A histidine on one of the target's helices lies against both a leucine and an arginine of the starting binder. The target is a restriction endonuclease from Microvirga sp. VF16, and the 92-residue minibinder meets it with two helices. Every structure here, and every gain, loss or tie, is a computational estimate rather than a measurement.

Target sequence: MTGREFELYCRDILQEAGWRAALTPGSGDQGADIIAEKEDRRVVIQCKFYNGTVGNKAVQEAYAAAAFQDAPYAVVVTNSVFTKSAHQLAHKNGVLLMHHSDLPRLELIVTSGAGSR

Starting binder: HEEEEEEEEEERERLEIQLEILAETLEYQLEDFLERVRKKGSEKMAEEGIEVLEDLRELFKEAENEETRDEGEEILSRFERKLRELREELRQ

In silico complex, binder last:
Amino acid sequence: MTGREFELYCRDILQEAGWRAALTPGSGDQGADIIAEKEDRRVVIQCKFYNGTVGNKAVQEAYAAAAFQDAPYAVVVTNSVFTKSAHQLAHKNGVLLMHHSDLPRLELIVTSGAGSR
Amino acid sequence: HEEEEEEEEEERERLEIQLEILAETLEYQLEDFLERVRKKGSEKMAEEGIEVLEDLRELFKEAENEETRDEGEEILSRFERKLRELREELRQ
């Protein structure tokens, strides 16, 4: 599975969960990989398909992408695990850290107050 | 002063909720990670995983909810042991 295939996989999960989810053109460097909307909630999602662990850079990218999109929710989704420093930065900045297995519960997670910019 | 206290409380609440969310699927996440280390991993990947699990155990100790603390620590300890065994296999 490639990083692009992971993005499509994540989008499909979100669509099955009732989100209007679309891949963004020219993403990765300056914007989000996925923008998901449901009931006027807008979530910017960065996807990280790694063999190793996911660190602070992914959190910084998601935060910046949400700011660029003027979106209230920023998410990093991975196939792997996040480091302690990524968790620390994420809860400080209001970024949500998720594994792809969490995606069916995105609406519940967003409404819980866990991550709001 | 008052603004700083509110911001710190919000950060703590976000951390608590994040840990609860993590705990619900943690076992599945770690099983998936362990499988990737078995298939494509290296001693270095295993070592990075062990460090992350040790750090996450310390983070879960800070959870206010006892069930979250206990569940997180149990799962992380179990998978840290599995990952250490795999690292040893990769060294040989």

## Round 1: L19M

L19M replaces Leu19, a residue of the binder's first helix with no steady target contact. In this binder, the substitution is predicted to reduce binding. Methionine makes no lasting contact either, so the contacts leave the loss unexplained.

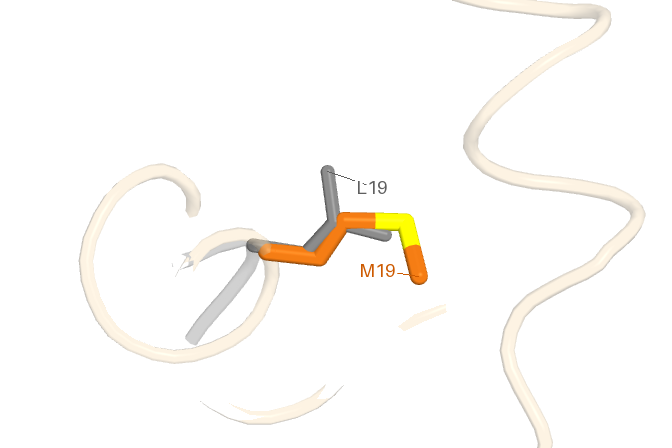
L19M, with no target residue close enough to draw; close-ups show old side chains in gray, new ones in orange and target residues in blue. Throughout, dashed lines are the polar contacts of just the one model drawn; the description keeps to bonds found in a majority of the models.

## Round 2: V52E

V52E changes Val52 on the second helix, which rests against the target's Thr53, Val81 and Thr83. The modelled binder is inferior to the running best. No reliable pose emerges, perhaps because a carboxylate is costly to bury among these methyl-bearing side chains.

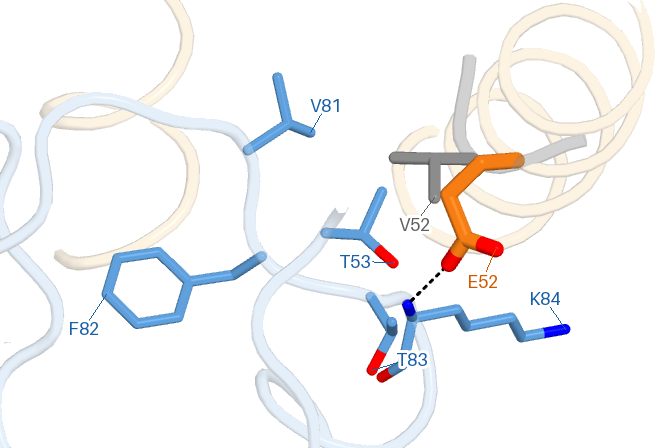
V52E with the target's Thr53, Val81, Phe82, Thr83 and Lys84.

## Round 3: F33N

F33N removes the first-helix ring that lies on the target's Val81. Relative to the running best, predicted binding is far worse. The binder cannot be placed with confidence; small, polar asparagine probably fails to supply the ring's nonpolar surface.

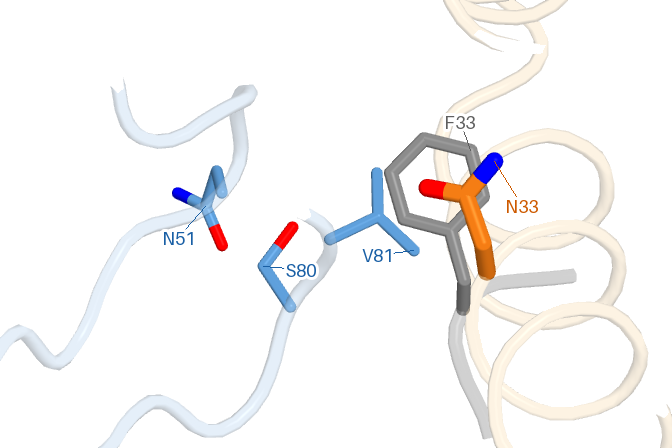
F33N with the target's Asn51, Ser80 and Val81.

## Round 4: L15F

L15F enlarges Leu15, a first-helix neighbor of the target's His91. Owing to this substitution, the modelled complex weakens sharply. Its pose is uncertain, so no contacts show why the ring fares poorly in this sequence.

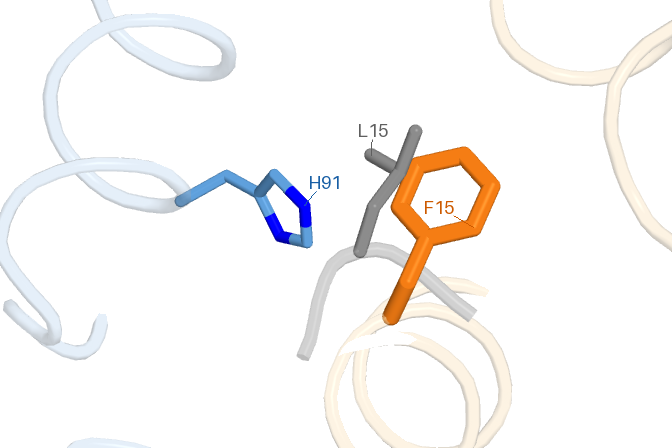
L15F beside the target's His91.

## Round 5: Q29N

Q29N shortens Gln29, which reaches from the first helix to His99 on a target strand. According to the structural model, binding decreases greatly. There is no dependable pose, but asparagine's poor helix propensity may contribute.

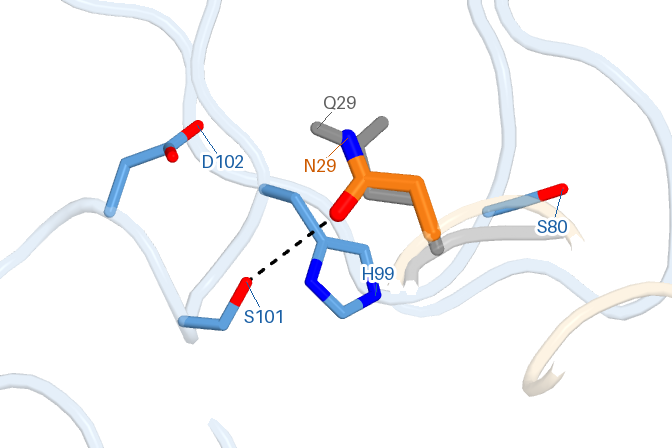
Q29N with the target's Ser80, His99, Ser101 and Asp102.

## Round 6: L22F and L30R

L22F and L30R replace first-helix leucines that only graze the target's His87 and Val81, respectively. Checked in silico, the pair looks like a major downgrade. Docking becomes uncertain. Added bulk or a charge near valine could be responsible, but the effects cannot be separated.

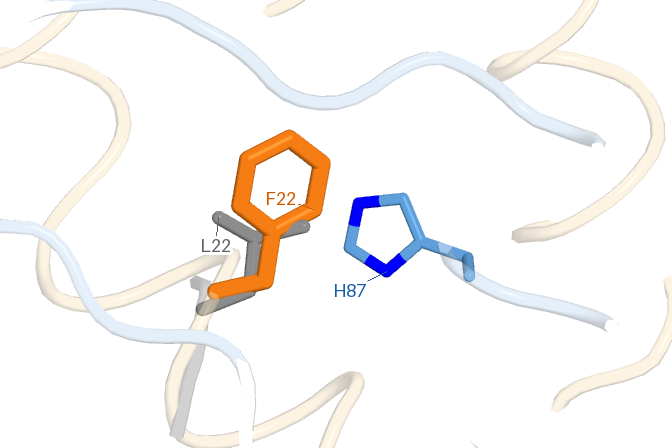
L22F beside the target's His87.

## Round 7: E11L and E48Q

E11L removes a first-helix salt bridge to the target's Lys92, while E48Q neutralizes a second-helix glutamate that brushes the target's Gly52 and Thr53. Together they reduce predicted binding. The model finds no trustworthy pose. Losing the bridge may matter, though neither substitution is tested alone.

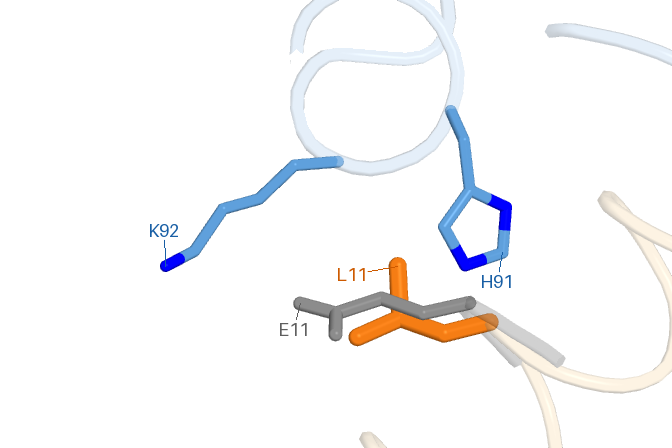
E11L with the target's His91 and Lys92.

## Round 8: M45L

M45L alters Met45, which sits on the second helix against the target's loop residue Asn51. The resulting binder is predicted to be superior to the running best, and Leu45 carries forward.

Leucine keeps that contact. The binder's Glu48 gains packing and a hydrogen bond with the target's Thr53, and its Arg36 trades packing on the target's Asn79 for Asn51. The shorter, less flexible side chain may let the binder settle against this loop.

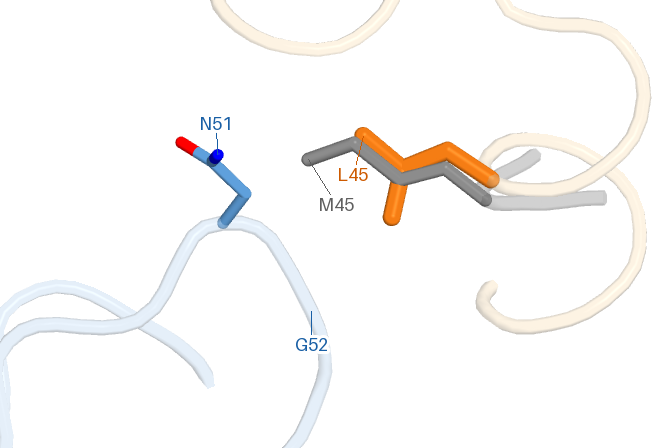
M45L with the target's Asn51 and Gly52.

## Round 9: V52E

V52E returns in the Leu45 background, where the binder's Val52 contacts the target's Thr53 and Thr83. Relative to the running best, it is expected to bind far worse. The pose is again unresolved, consistent with a patch that disfavors negative charge.

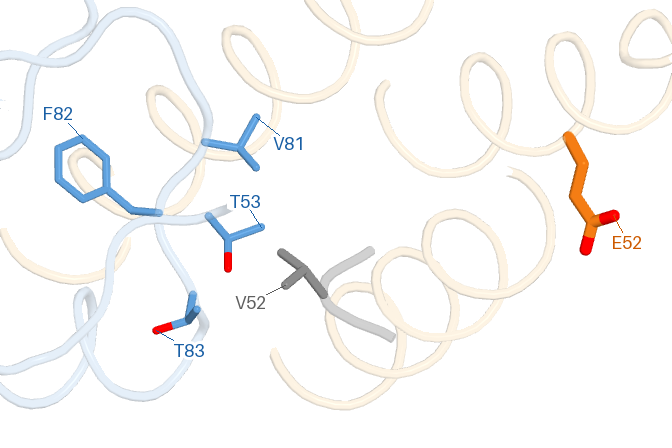
V52E, laid onto the earlier design's pose, with the target's Thr53, Val81, Phe82 and Thr83.

## Round 10: R14W

R14W replaces Arg14 on the first helix, which hydrogen-bonds to the target backbone at His91 and Lys92 and lies against His91, Gly94 and Ala114. With this substitution, the computed complex weakens greatly. No convincing pose remains. A rigid indole probably cannot copy arginine's flexible reach and multiple hydrogen-bond donors.

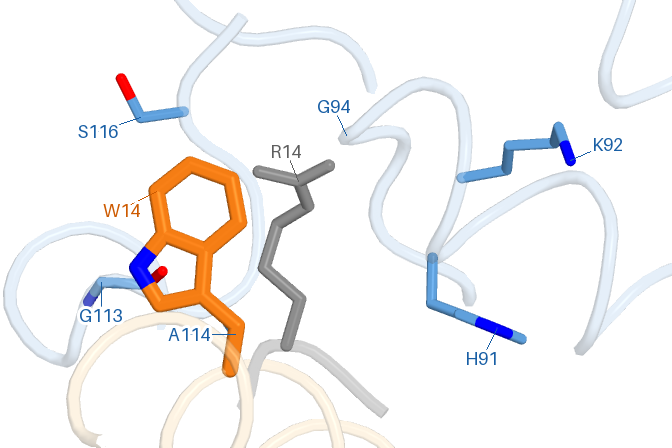
R14W, laid onto the earlier design's pose, with the target's His91, Lys92, Gly94, Gly113, Ala114 and Ser116.

## Round 11: Q29Y

Q29Y puts an aromatic ring where the binder's Gln29 meets the target's His99. According to the structural model, binding drops steeply. The placement is unreliable; tyrosine may be too bulky to fit against the strand.

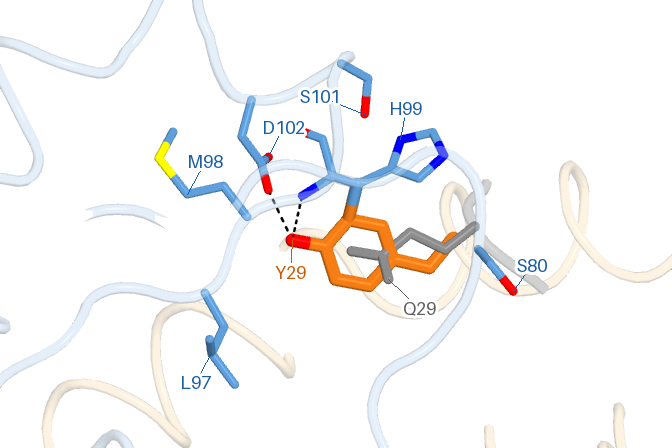
Q29Y with the target's Ser80, Leu97, Met98, His99, Ser101 and Asp102.

## Round 12: R14H

R14H shortens the binder arginine that bonds to the target backbone at His91 and Lys92. In silico, this looks like a large downgrade.

The new histidine touches only the target's His91, without those hydrogen bonds. The binder's Glu11 and Glu48 also lose packing on the target's Lys92 and Thr53, respectively. As with tryptophan, a ring seems a poor replacement for arginine's long chain.

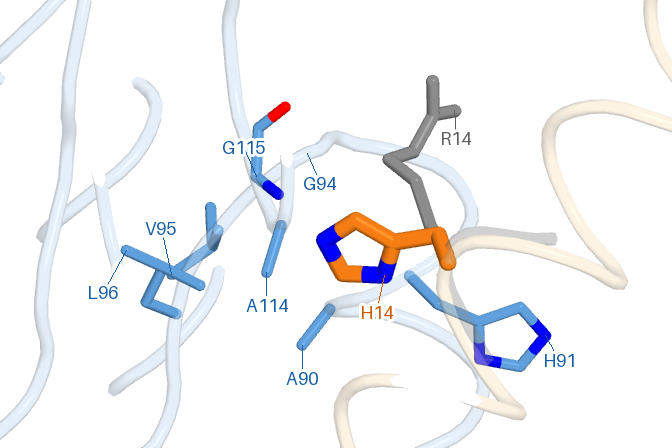
R14H with nearby target residues including His91, Gly94 and Ala114.

## Round 13: Q29A

Q29A trims the binder's Gln29, still against the target's His99, to a methyl group. In this binder, it boosts predicted binding and joins the running best.

Alanine retains the contact. The binder's Gln18 gains a hydrogen bond to the target's Val95 backbone, while its Leu30 and Phe33 gain packing on the target's Val81 and Gly52, respectively. A small, helix-favoring residue plausibly permits a closer fit, which neither asparagine nor tyrosine would offer.

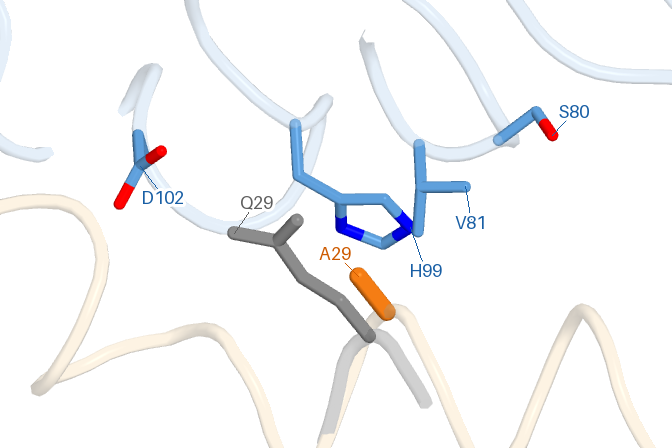
Q29A with the target's Ser80, Val81, His99 and Asp102.

## Round 14: T25S

T25S removes a methyl from Thr25, which touches and hydrogen-bonds to the target's Asp102 from the first helix. The modelled binder is superior to the running best, so Ser25 stays.

Serine preserves the hydrogen bond without the packing, and the binder's Arg36 gains a bond to the target's Tyr50 backbone. The hydroxyl appears to be the useful part beside this carboxylate.

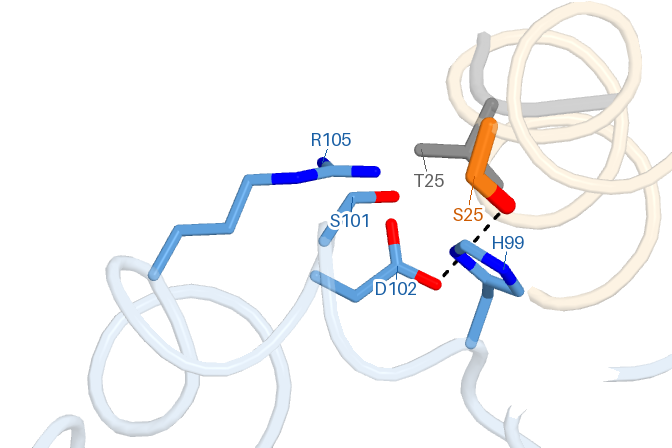
T25S with the target's His99, Ser101, Asp102 and Arg105.

## Round 15: I17F

I17F enlarges Ile17, which lies on the first helix against the target's Ser112 and Ala114. Relative to the running best, computed binding is much worse. The binder adopts a different pose, with its Phe17 on the target's Arg20, Ala21, Ala22 and Glu37. The original spot may not accommodate a ring.

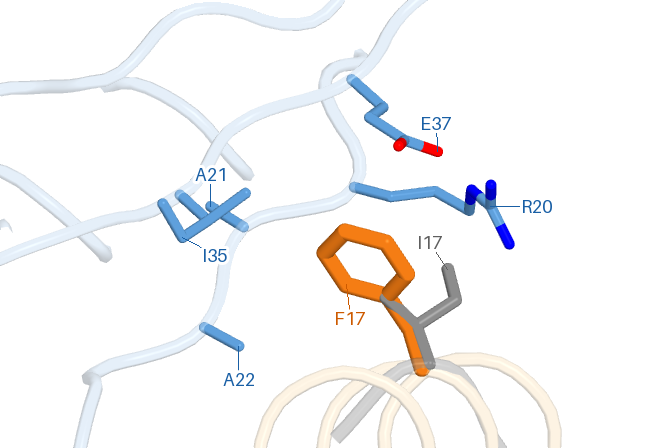
I17F, with the old binder laid onto the new pose, near the target's Arg20, Ala21, Ala22, Ile35 and Glu37.

## Round 16: L15F and Y28E

L15F again replaces the binder leucine on the target's His91, now alongside Y28E, whose first-helix tyrosine only skims the target's His99 and Ser101. Owing to the pair, the predicted complex strengthens greatly, and both carry forward.

The binder's Glu28 rests against the target's His99, while Phe15 hardly meets His91. That histidine gains hydrogen bonds from the binder's Glu11 and Gln18, plus packing from Glu11. Lost are the Glu11 salt bridge to the target's Lys92, the Arg14 bond to its His91 backbone and the Gln18 bond to its Val95 backbone.

Rearrangement around His91 may underlie the gain. L15F alone fared badly in an earlier background and Y28E is never tested alone, so neither can take the credit.

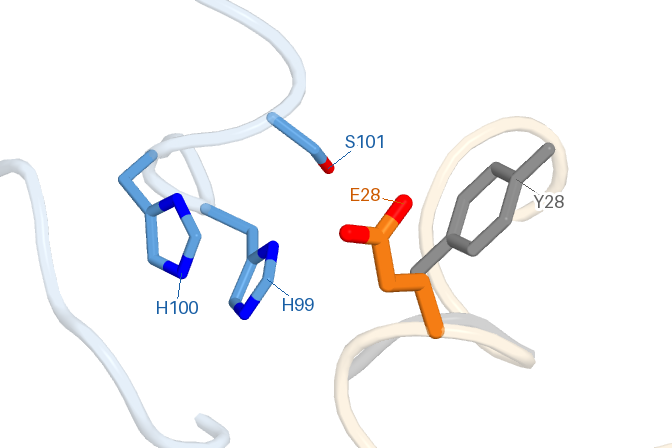
Y28E with the target's His99, His100 and Ser101.

## Round 17: E11S and E28I

E11S shortens the binder glutamate that contacts and hydrogen-bonds to the target's His91, and E28I replaces the one against His99. According to the structural model, binding is about unchanged, and the running best stands.

The binder's Ser11 keeps the hydrogen bond, while Ile28 only brushes the target's His99 and Ser101. Hydrogen bonds disappear between the binder's Ile21 backbone and the target's Arg105, its Asp32 and the target's His99, and its Arg36 and the target's Tyr50 backbone. The tie suggests neither glutamate is essential, though opposing effects could cancel.

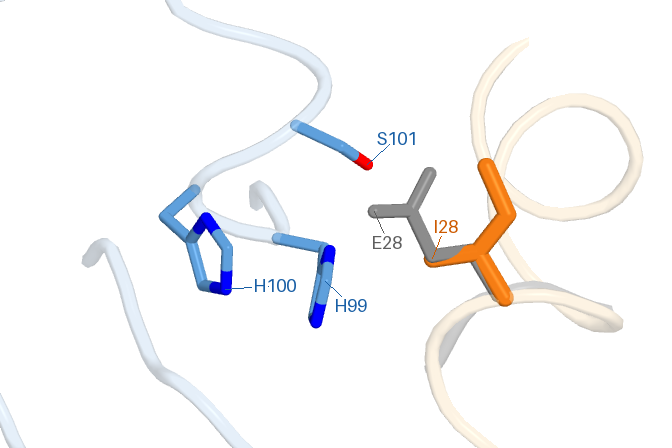
E28I with the target's His99, His100 and Ser101.

## What the target favors

The best design comes from round 16 and carries L15F, T25S, Y28E, Q29A and M45L. It has a confidently modelled interface and is predicted to bind far better than the start.

Final binder: HEEEEEEEEEERERFEIQLEILAESLEEALEDFLERVRKKGSEKLAEEGIEVLEDLRELFKEAENEETRDEGEEILSRFERKLRELREELRQ

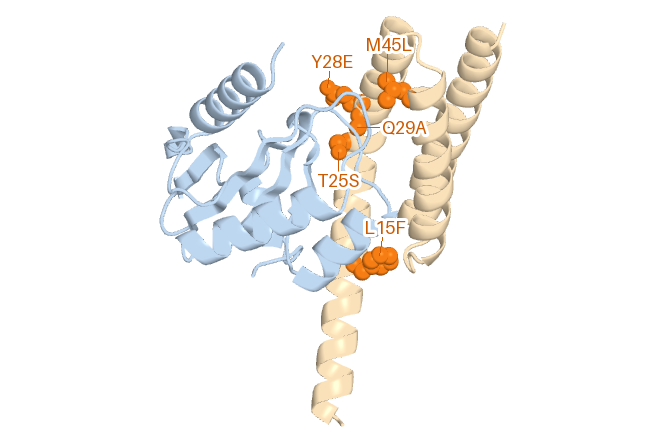
The final complex, with the target pale blue, the binder pale orange and side chains that differ from the start as orange spheres.

Along the binder's first helix, the predictions favor hydrogen-bonding side chains at positions 11 and 18 for the target's His91, with Arg14 and Ile17 against its Ala114. They favor a small hydroxyl at binder position 25 for the target's Asp102 and alanine at 29 against its His99. The binder's Glu24 keeps a salt bridge to the target's Arg105, although that position is never varied.

At the target's loops, the preferred design places nonpolar Leu30, Phe33, Leu45 and Val52 against the target's Val81, Gly52, Asn51 and Thr83, respectively, with the binder's Arg36 and Glu48 supplying hydrogen bonds. The predictions argue against rings at binder positions 14, 17 and 29, asparagine at 29 or 33, and glutamate at 52. Phenylalanine at 15 is favored only in the later background, together with Y28E.